Biochemist: The target is a nuclear transport factor 2 family protein from Pseudomonadota: MMSKWRWLLTTICAGCSGLLLAAEPDWQAQLRAQADRWDKAIVARQATEIEANMSEDFRQIDSAGGTRDGQAFLVAILDPKLQIDPYTVEDFDIRRYGDVALLSGRTQMTGHYDGAAFSSHYRYIDVYALQDGQWRVVSVQITPVRE

The starting design is a 78-residue minibinder: NEEEEEDEEAVLTAMVEFYRLSEETIKKGEATPEVVKIFEEAFQELDDFMKKKGVSKGLYRLAHRIMQRQIDKLKEKL

Where do they meet?

Structural biologist: Binder helices 1 and 3 face a mostly helical site. The target offers nonpolar Ala47, Ala72, Leu74, Val75 and Leu78, along with polar Gln71 and charged Arg45, Glu51, Asp69 and Asp79. All structures and binding outcomes here are computed, not measured.

Biochemist: With the starting design as parent, what does Leu62Phe/Arg65Lys do?

Structural biologist: It comes out behind in the prediction. On helix 3, Phe62 reaches beyond the target's Ala47 to Leu74 and Leu78, while Lys65 keeps the salt bridge to target Glu51. The added contact doesn't explain the setback.

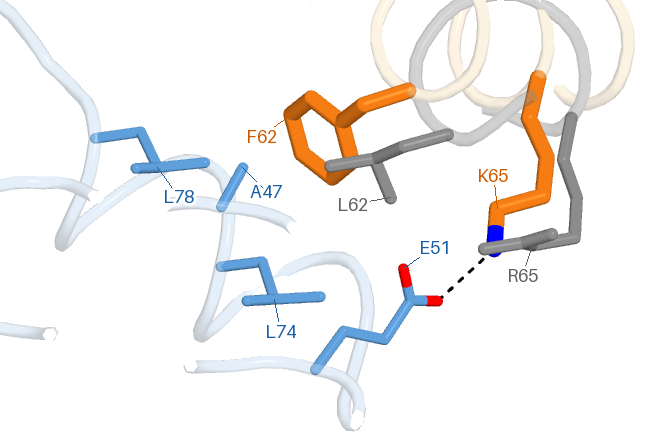
Leu62Phe/Arg65Lys near target Ala47, Glu51, Leu74 and Leu78, with old side chains gray, new ones orange and target residues blue. Throughout, dashed lines are the polar contacts of just the one model drawn; the text follows the consensus of the predictions, so the two can differ.

Biochemist: And Val16Met, on helix 1?

Structural biologist: It is predicted to bind far worse, with no reliable placement on the target. Valine rests against the target's Val75 and Asp79, in a space that may be too tight for the longer methionine.

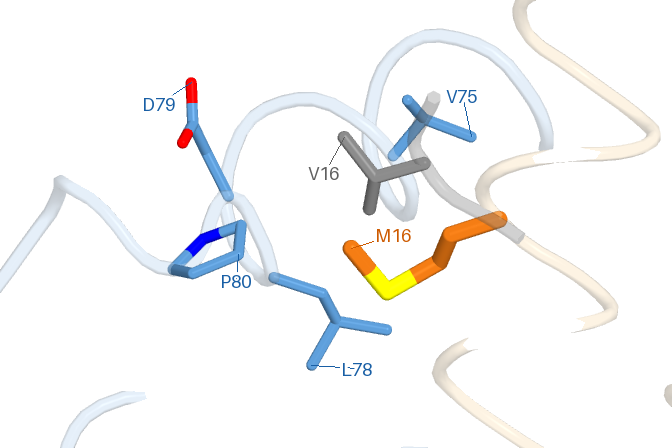
Val16Met near target Val75, Leu78, Asp79 and Pro80.

Biochemist: What about Leu12Glu/Leu62Gln?

Structural biologist: This mutant scores far below the parent, and its position is uncertain. The leucines cover the target's Leu78 and Ala47, respectively. Polar replacements probably suit those surfaces poorly, though either swap could be responsible.

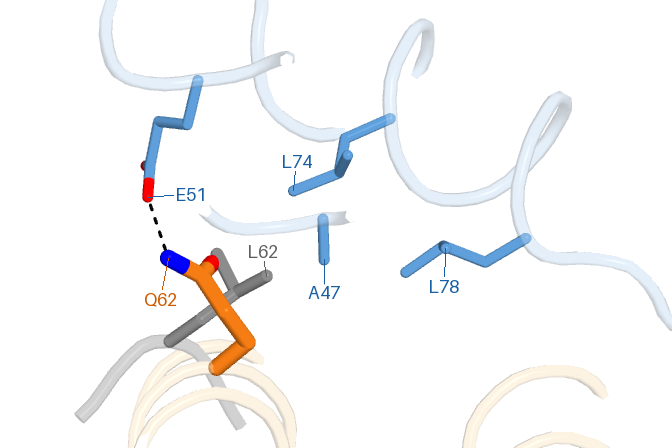
Leu62Gln near target Ala47, Glu51, Leu74 and Leu78.

Biochemist: Arg65Lys on its own?

Structural biologist: That is expected to enhance affinity, and it becomes the parent. Lysine still pairs with target Glu51, while binder Val16 gains contact with target Leu78 and binder Arg69 hydrogen-bonds to target Gln71. The smaller cation may let the helices settle better. It also points to Phe62 as the earlier liability.

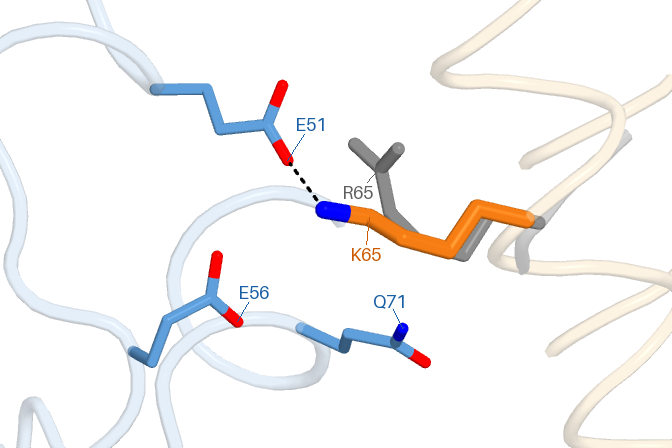
Arg65Lys near target Glu51, Glu56 and Gln71.

Biochemist: How does Met15Glu/Arg69Met fare?

Structural biologist: It falls far behind in the prediction, without a dependable binding mode. Methionine cannot reproduce Arg69's salt bridge to target Asp69 or its hydrogen bond to target Gln71. Meanwhile, a charge replaces Met15, which grazes the target's nonpolar Leu78. Either could hurt.

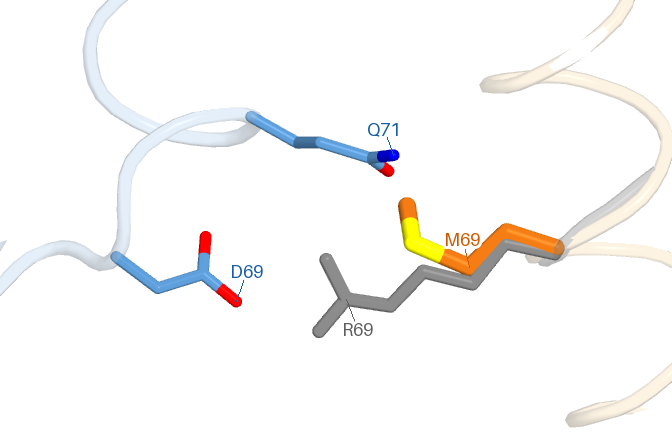
Arg69Met, laid onto the parent's pose, near target Asp69 and Gln71.

Biochemist: And Met15Phe/Tyr19Ile?

Structural biologist: A large reduction in affinity is expected. Phe15 still only grazes target Leu78. Tyr19 lies over the target's Ala72 and Val75, whereas isoleucine meets Gln71 and Val75. Binder Arg69 also loses its salt bridge and hydrogen bond, suggesting that the pair shifts the whole fit.

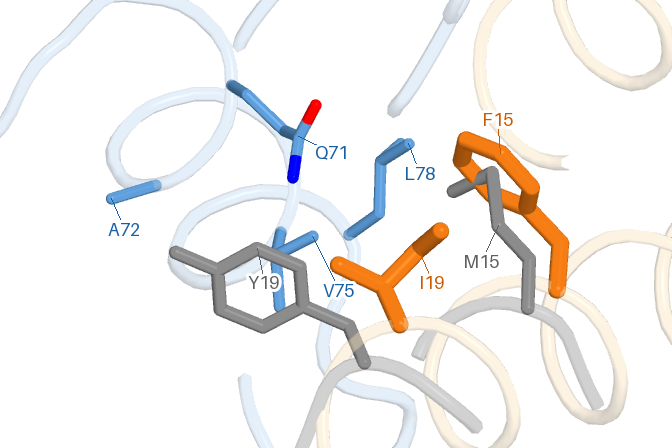
Met15Phe/Tyr19Ile near target Gln71, Ala72, Val75 and Leu78.

Biochemist: What happens with Glu9Tyr/Leu59Trp?

Structural biologist: It is predicted to bind worse. Tyr9 trades the salt bridge with target Arg45 for contact with target Pro80. Trp59 leans on target Ala47, where leucine only brushed neighboring Thr48. The new packing may not repay the lost charge pair.

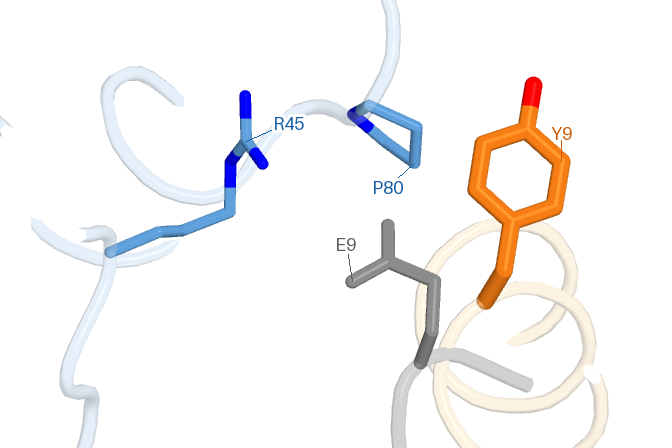
Glu9Tyr near target Arg45 and Pro80.

Biochemist: Tyr19Gln/Lys65Glu?

Structural biologist: It scores far below the parent, with no convincing pose. Glutamine removes the ring covering the target's Ala72 and Val75, and Glu65 puts an acid where lysine paired with target Glu51. Lost packing and repulsion are both plausible causes.

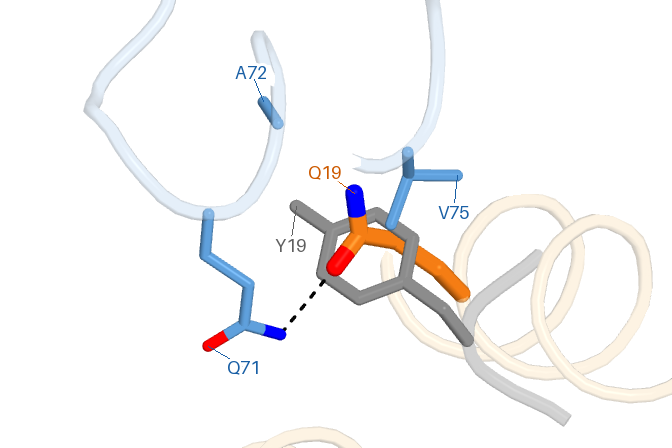
Tyr19Gln near target Gln71, Ala72 and Val75.

Biochemist: And Glu9Asp/Lys65Tyr?

Structural biologist: The prediction puts it far behind. Aspartate keeps the charge but seems too short to bridge to target Arg45. Tyr65 gives up target Glu51 and lies against Gln71. Binder Arg61 takes over the Glu51 pairing, apparently without making up the loss.

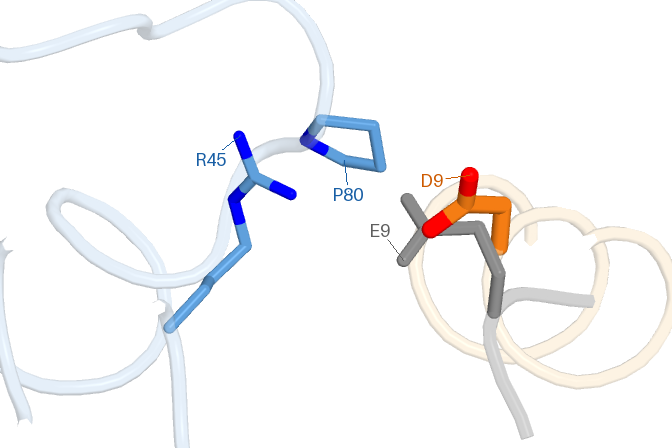
Glu9Asp near target Arg45 and Pro80.

Biochemist: What does Leu12Lys/Phe39His do?

Structural biologist: It comes out ahead in the prediction and is the new parent. Leu12 has only glancing contacts by now. Lysine lays its chain against target Leu78 and hydrogen-bonds to the backbone of target Arg45, despite their like charges. Binder Lys65 also gains a salt bridge to target Glu56. Position 39, on helix 2, has no lasting target contact either way, but the credit can't be divided.

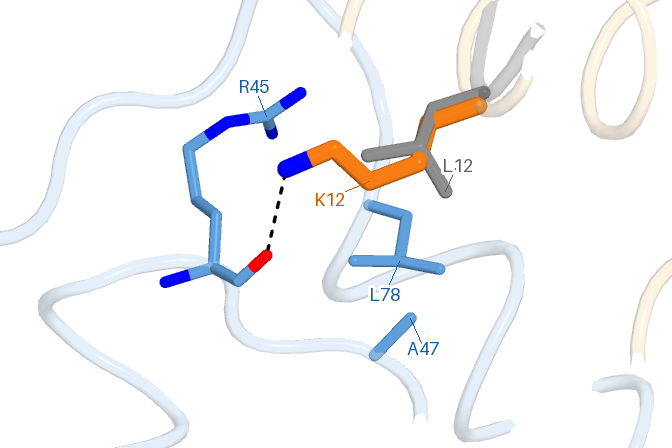
Leu12Lys near target Arg45, Ala47 and Leu78.

Biochemist: And Leu21Met/Leu46Lys?

Structural biologist: This mutant is predicted to bind better, so both swaps carry forward. Neither position, on helices 1 and 2, touches the target consistently before or after, and binder Lys65 loses its bridge to target Glu56. The contacts don't account for the gain.

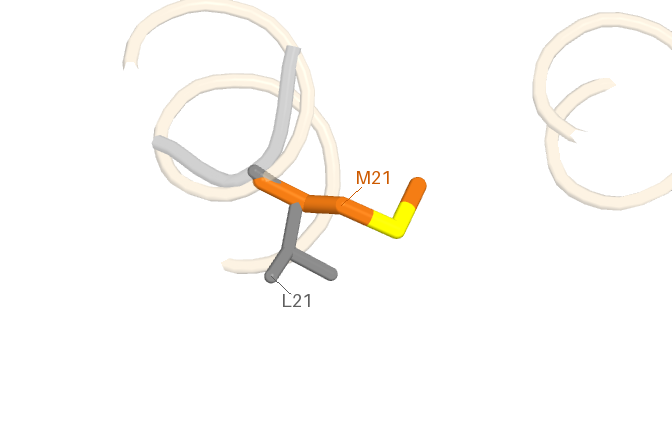
Leu21Met, with no target residue close enough to be drawn.

Biochemist: How about Lys12Asp?

Structural biologist: It is expected to reduce affinity. Aspartate still touches target Leu78 but loses the backbone hydrogen bond to target Arg45, and binder Glu9 loses its salt bridge to that arginine. Lysine's reach and ability to donate a hydrogen bond seem to matter more than matching Arg45's charge with an acid.

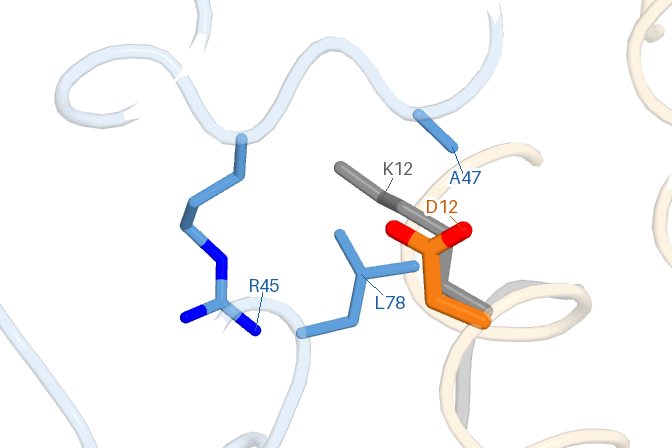
Lys12Asp near target Arg45, Ala47 and Leu78.

Biochemist: Arg20Ile?

Structural biologist: It scores level with the parent, which stays. Arginine forms a salt bridge with target Asp79, while isoleucine makes no lasting contact. That bridge apparently adds little, perhaps because water competes for the charges.

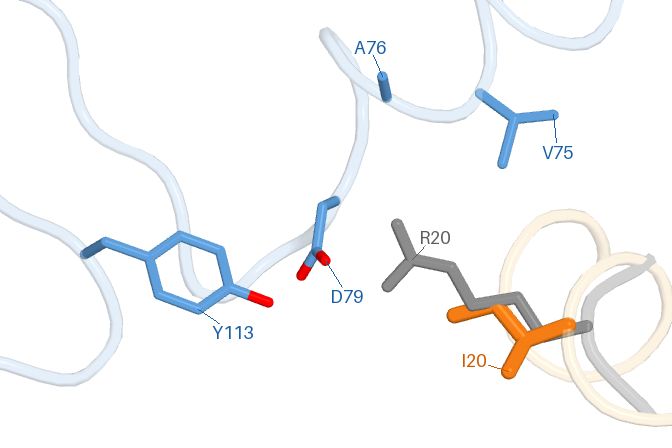
Arg20Ile near target Val75, Ala76, Asp79 and Tyr113.

Biochemist: What about Tyr19Met/Leu59His?

Structural biologist: It is predicted to bind much worse. Met19 keeps the target's Gln71 and Val75 but loses Ala72, as isoleucine did. His59 settles against target Thr48, which leucine only skimmed. The missing ring is a suspect, though histidine may contribute.

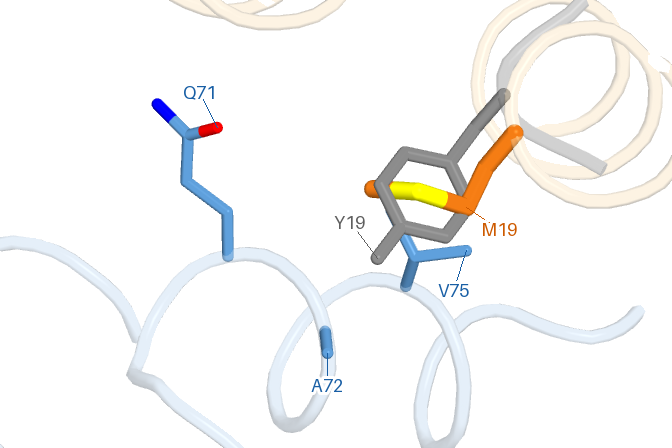
Tyr19Met near target Gln71, Ala72 and Val75.

Biochemist: And Met15Lys?

Structural biologist: It lands far behind in the prediction and cannot be placed reliably. In this parent, Met15 sits against target Val75. Burying a charge there is probably costly, which would also fit the earlier mutant carrying Glu15.

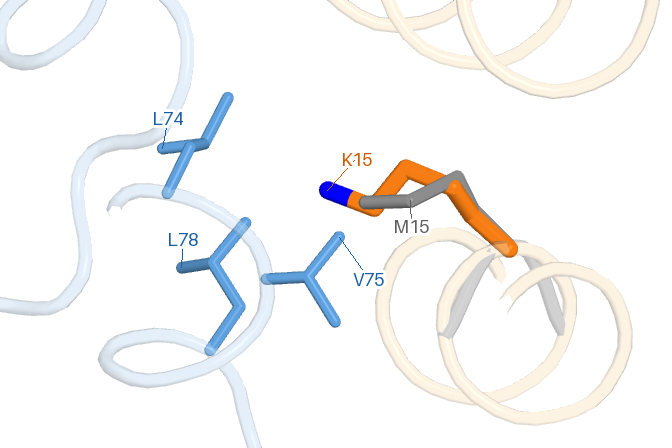
Met15Lys, laid onto the parent's pose, near target Leu74, Val75 and Leu78.

Biochemist: What does Tyr19Trp do?

Structural biologist: Predicted binding is about unchanged, so tyrosine stays. Tryptophan loses touch with target Gln71 but still covers Ala72 and Val75. An aromatic face over those two seems to be what counts.

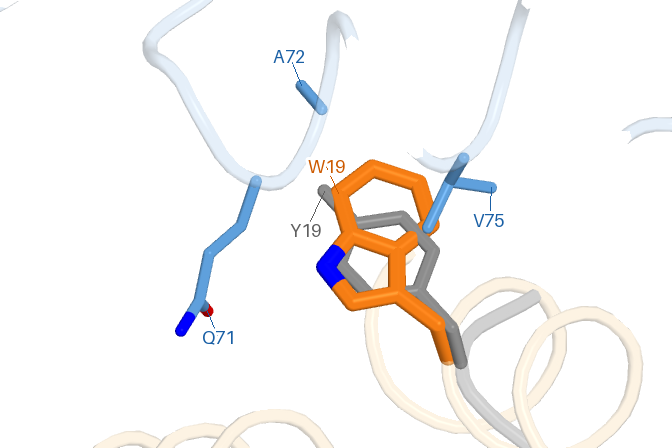
Tyr19Trp near target Gln71, Ala72 and Val75.

Biochemist: Lys12Trp/Arg69Gln?

Structural biologist: That scores far below the parent. Trp12 leaves the target's Arg45 backbone for Leu78's and spreads over Val75, Leu78 and Pro80, while binder Glu9 loses its salt bridge. Gln69 rests against target Gln71 and cedes the bridge with target Asp69 to binder Lys73. The new contacts apparently don't replace the old ones, but neither swap can be singled out.

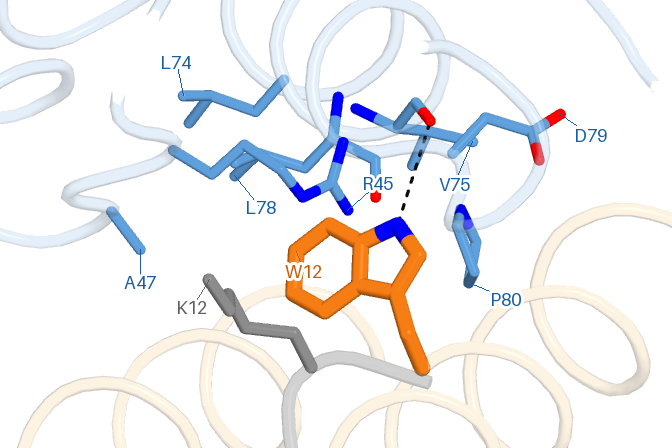
Lys12Trp near target Arg45, Val75, Leu78 and Pro80.

Biochemist: And Tyr19Phe/Arg20Asn?

Structural biologist: It draws even in the prediction, and the parent is kept. Phe19 still covers the target's Ala72 and Val75, while Asn20 drops the bridge to target Asp79 and only brushes Val75. Both the tyrosine hydroxyl and that bridge look dispensable.

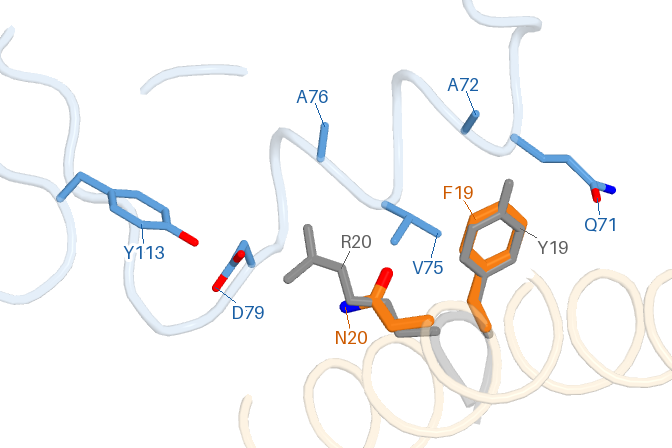
Tyr19Phe/Arg20Asn near target Gln71, Ala72, Val75 and Asp79.

Biochemist: Which design is best overall?

Structural biologist: The one carrying Leu12Lys/Leu21Met/Phe39His/Leu46Lys/Arg65Lys. It is predicted to bind far better than the start, with a confidently modelled interface.

Its sequence is: NEEEEEDEEAVKTAMVEFYRMSEETIKKGEATPEVVKIHEEAFQEKDDFMKKKGVSKGLYRLAHKIMQRQIDKLKEKL

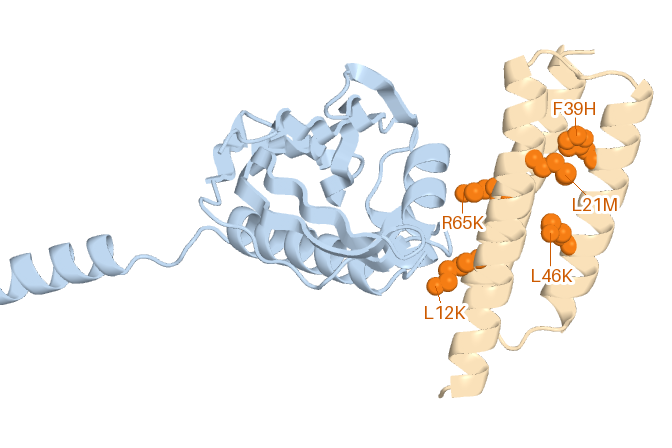
The final complex, with the target pale blue, the binder pale orange and side chains that differ from the start as orange spheres.

Biochemist: So what does this target want from a binder?

Structural biologist: The predictions favor a snug nonpolar center. On helix 1, that means Met15 and compact Val16 against the target's Val75, with Val16 also reaching Leu78, and an aromatic ring at 19 over target Ala72 and Val75. On helix 3, Leu62 fits against target Ala47 and Leu74, with binder Ile66 against target Gln71.

Around that center they favor long charged side chains: binder Glu9 and Lys12 at target Arg45, binder Lys65 at target Glu51, and binder Arg69 at target Asp69. The case for Glu9 and Arg69 rests on paired swaps. Binder position 20 is tolerant.

They argue against a charge at 15, a longer side chain at 16, aspartate at 12 and probably phenylalanine at 62. Giving up the ring at 19 or the positive charge at 65 also looks risky, although those changes only appear alongside other swaps.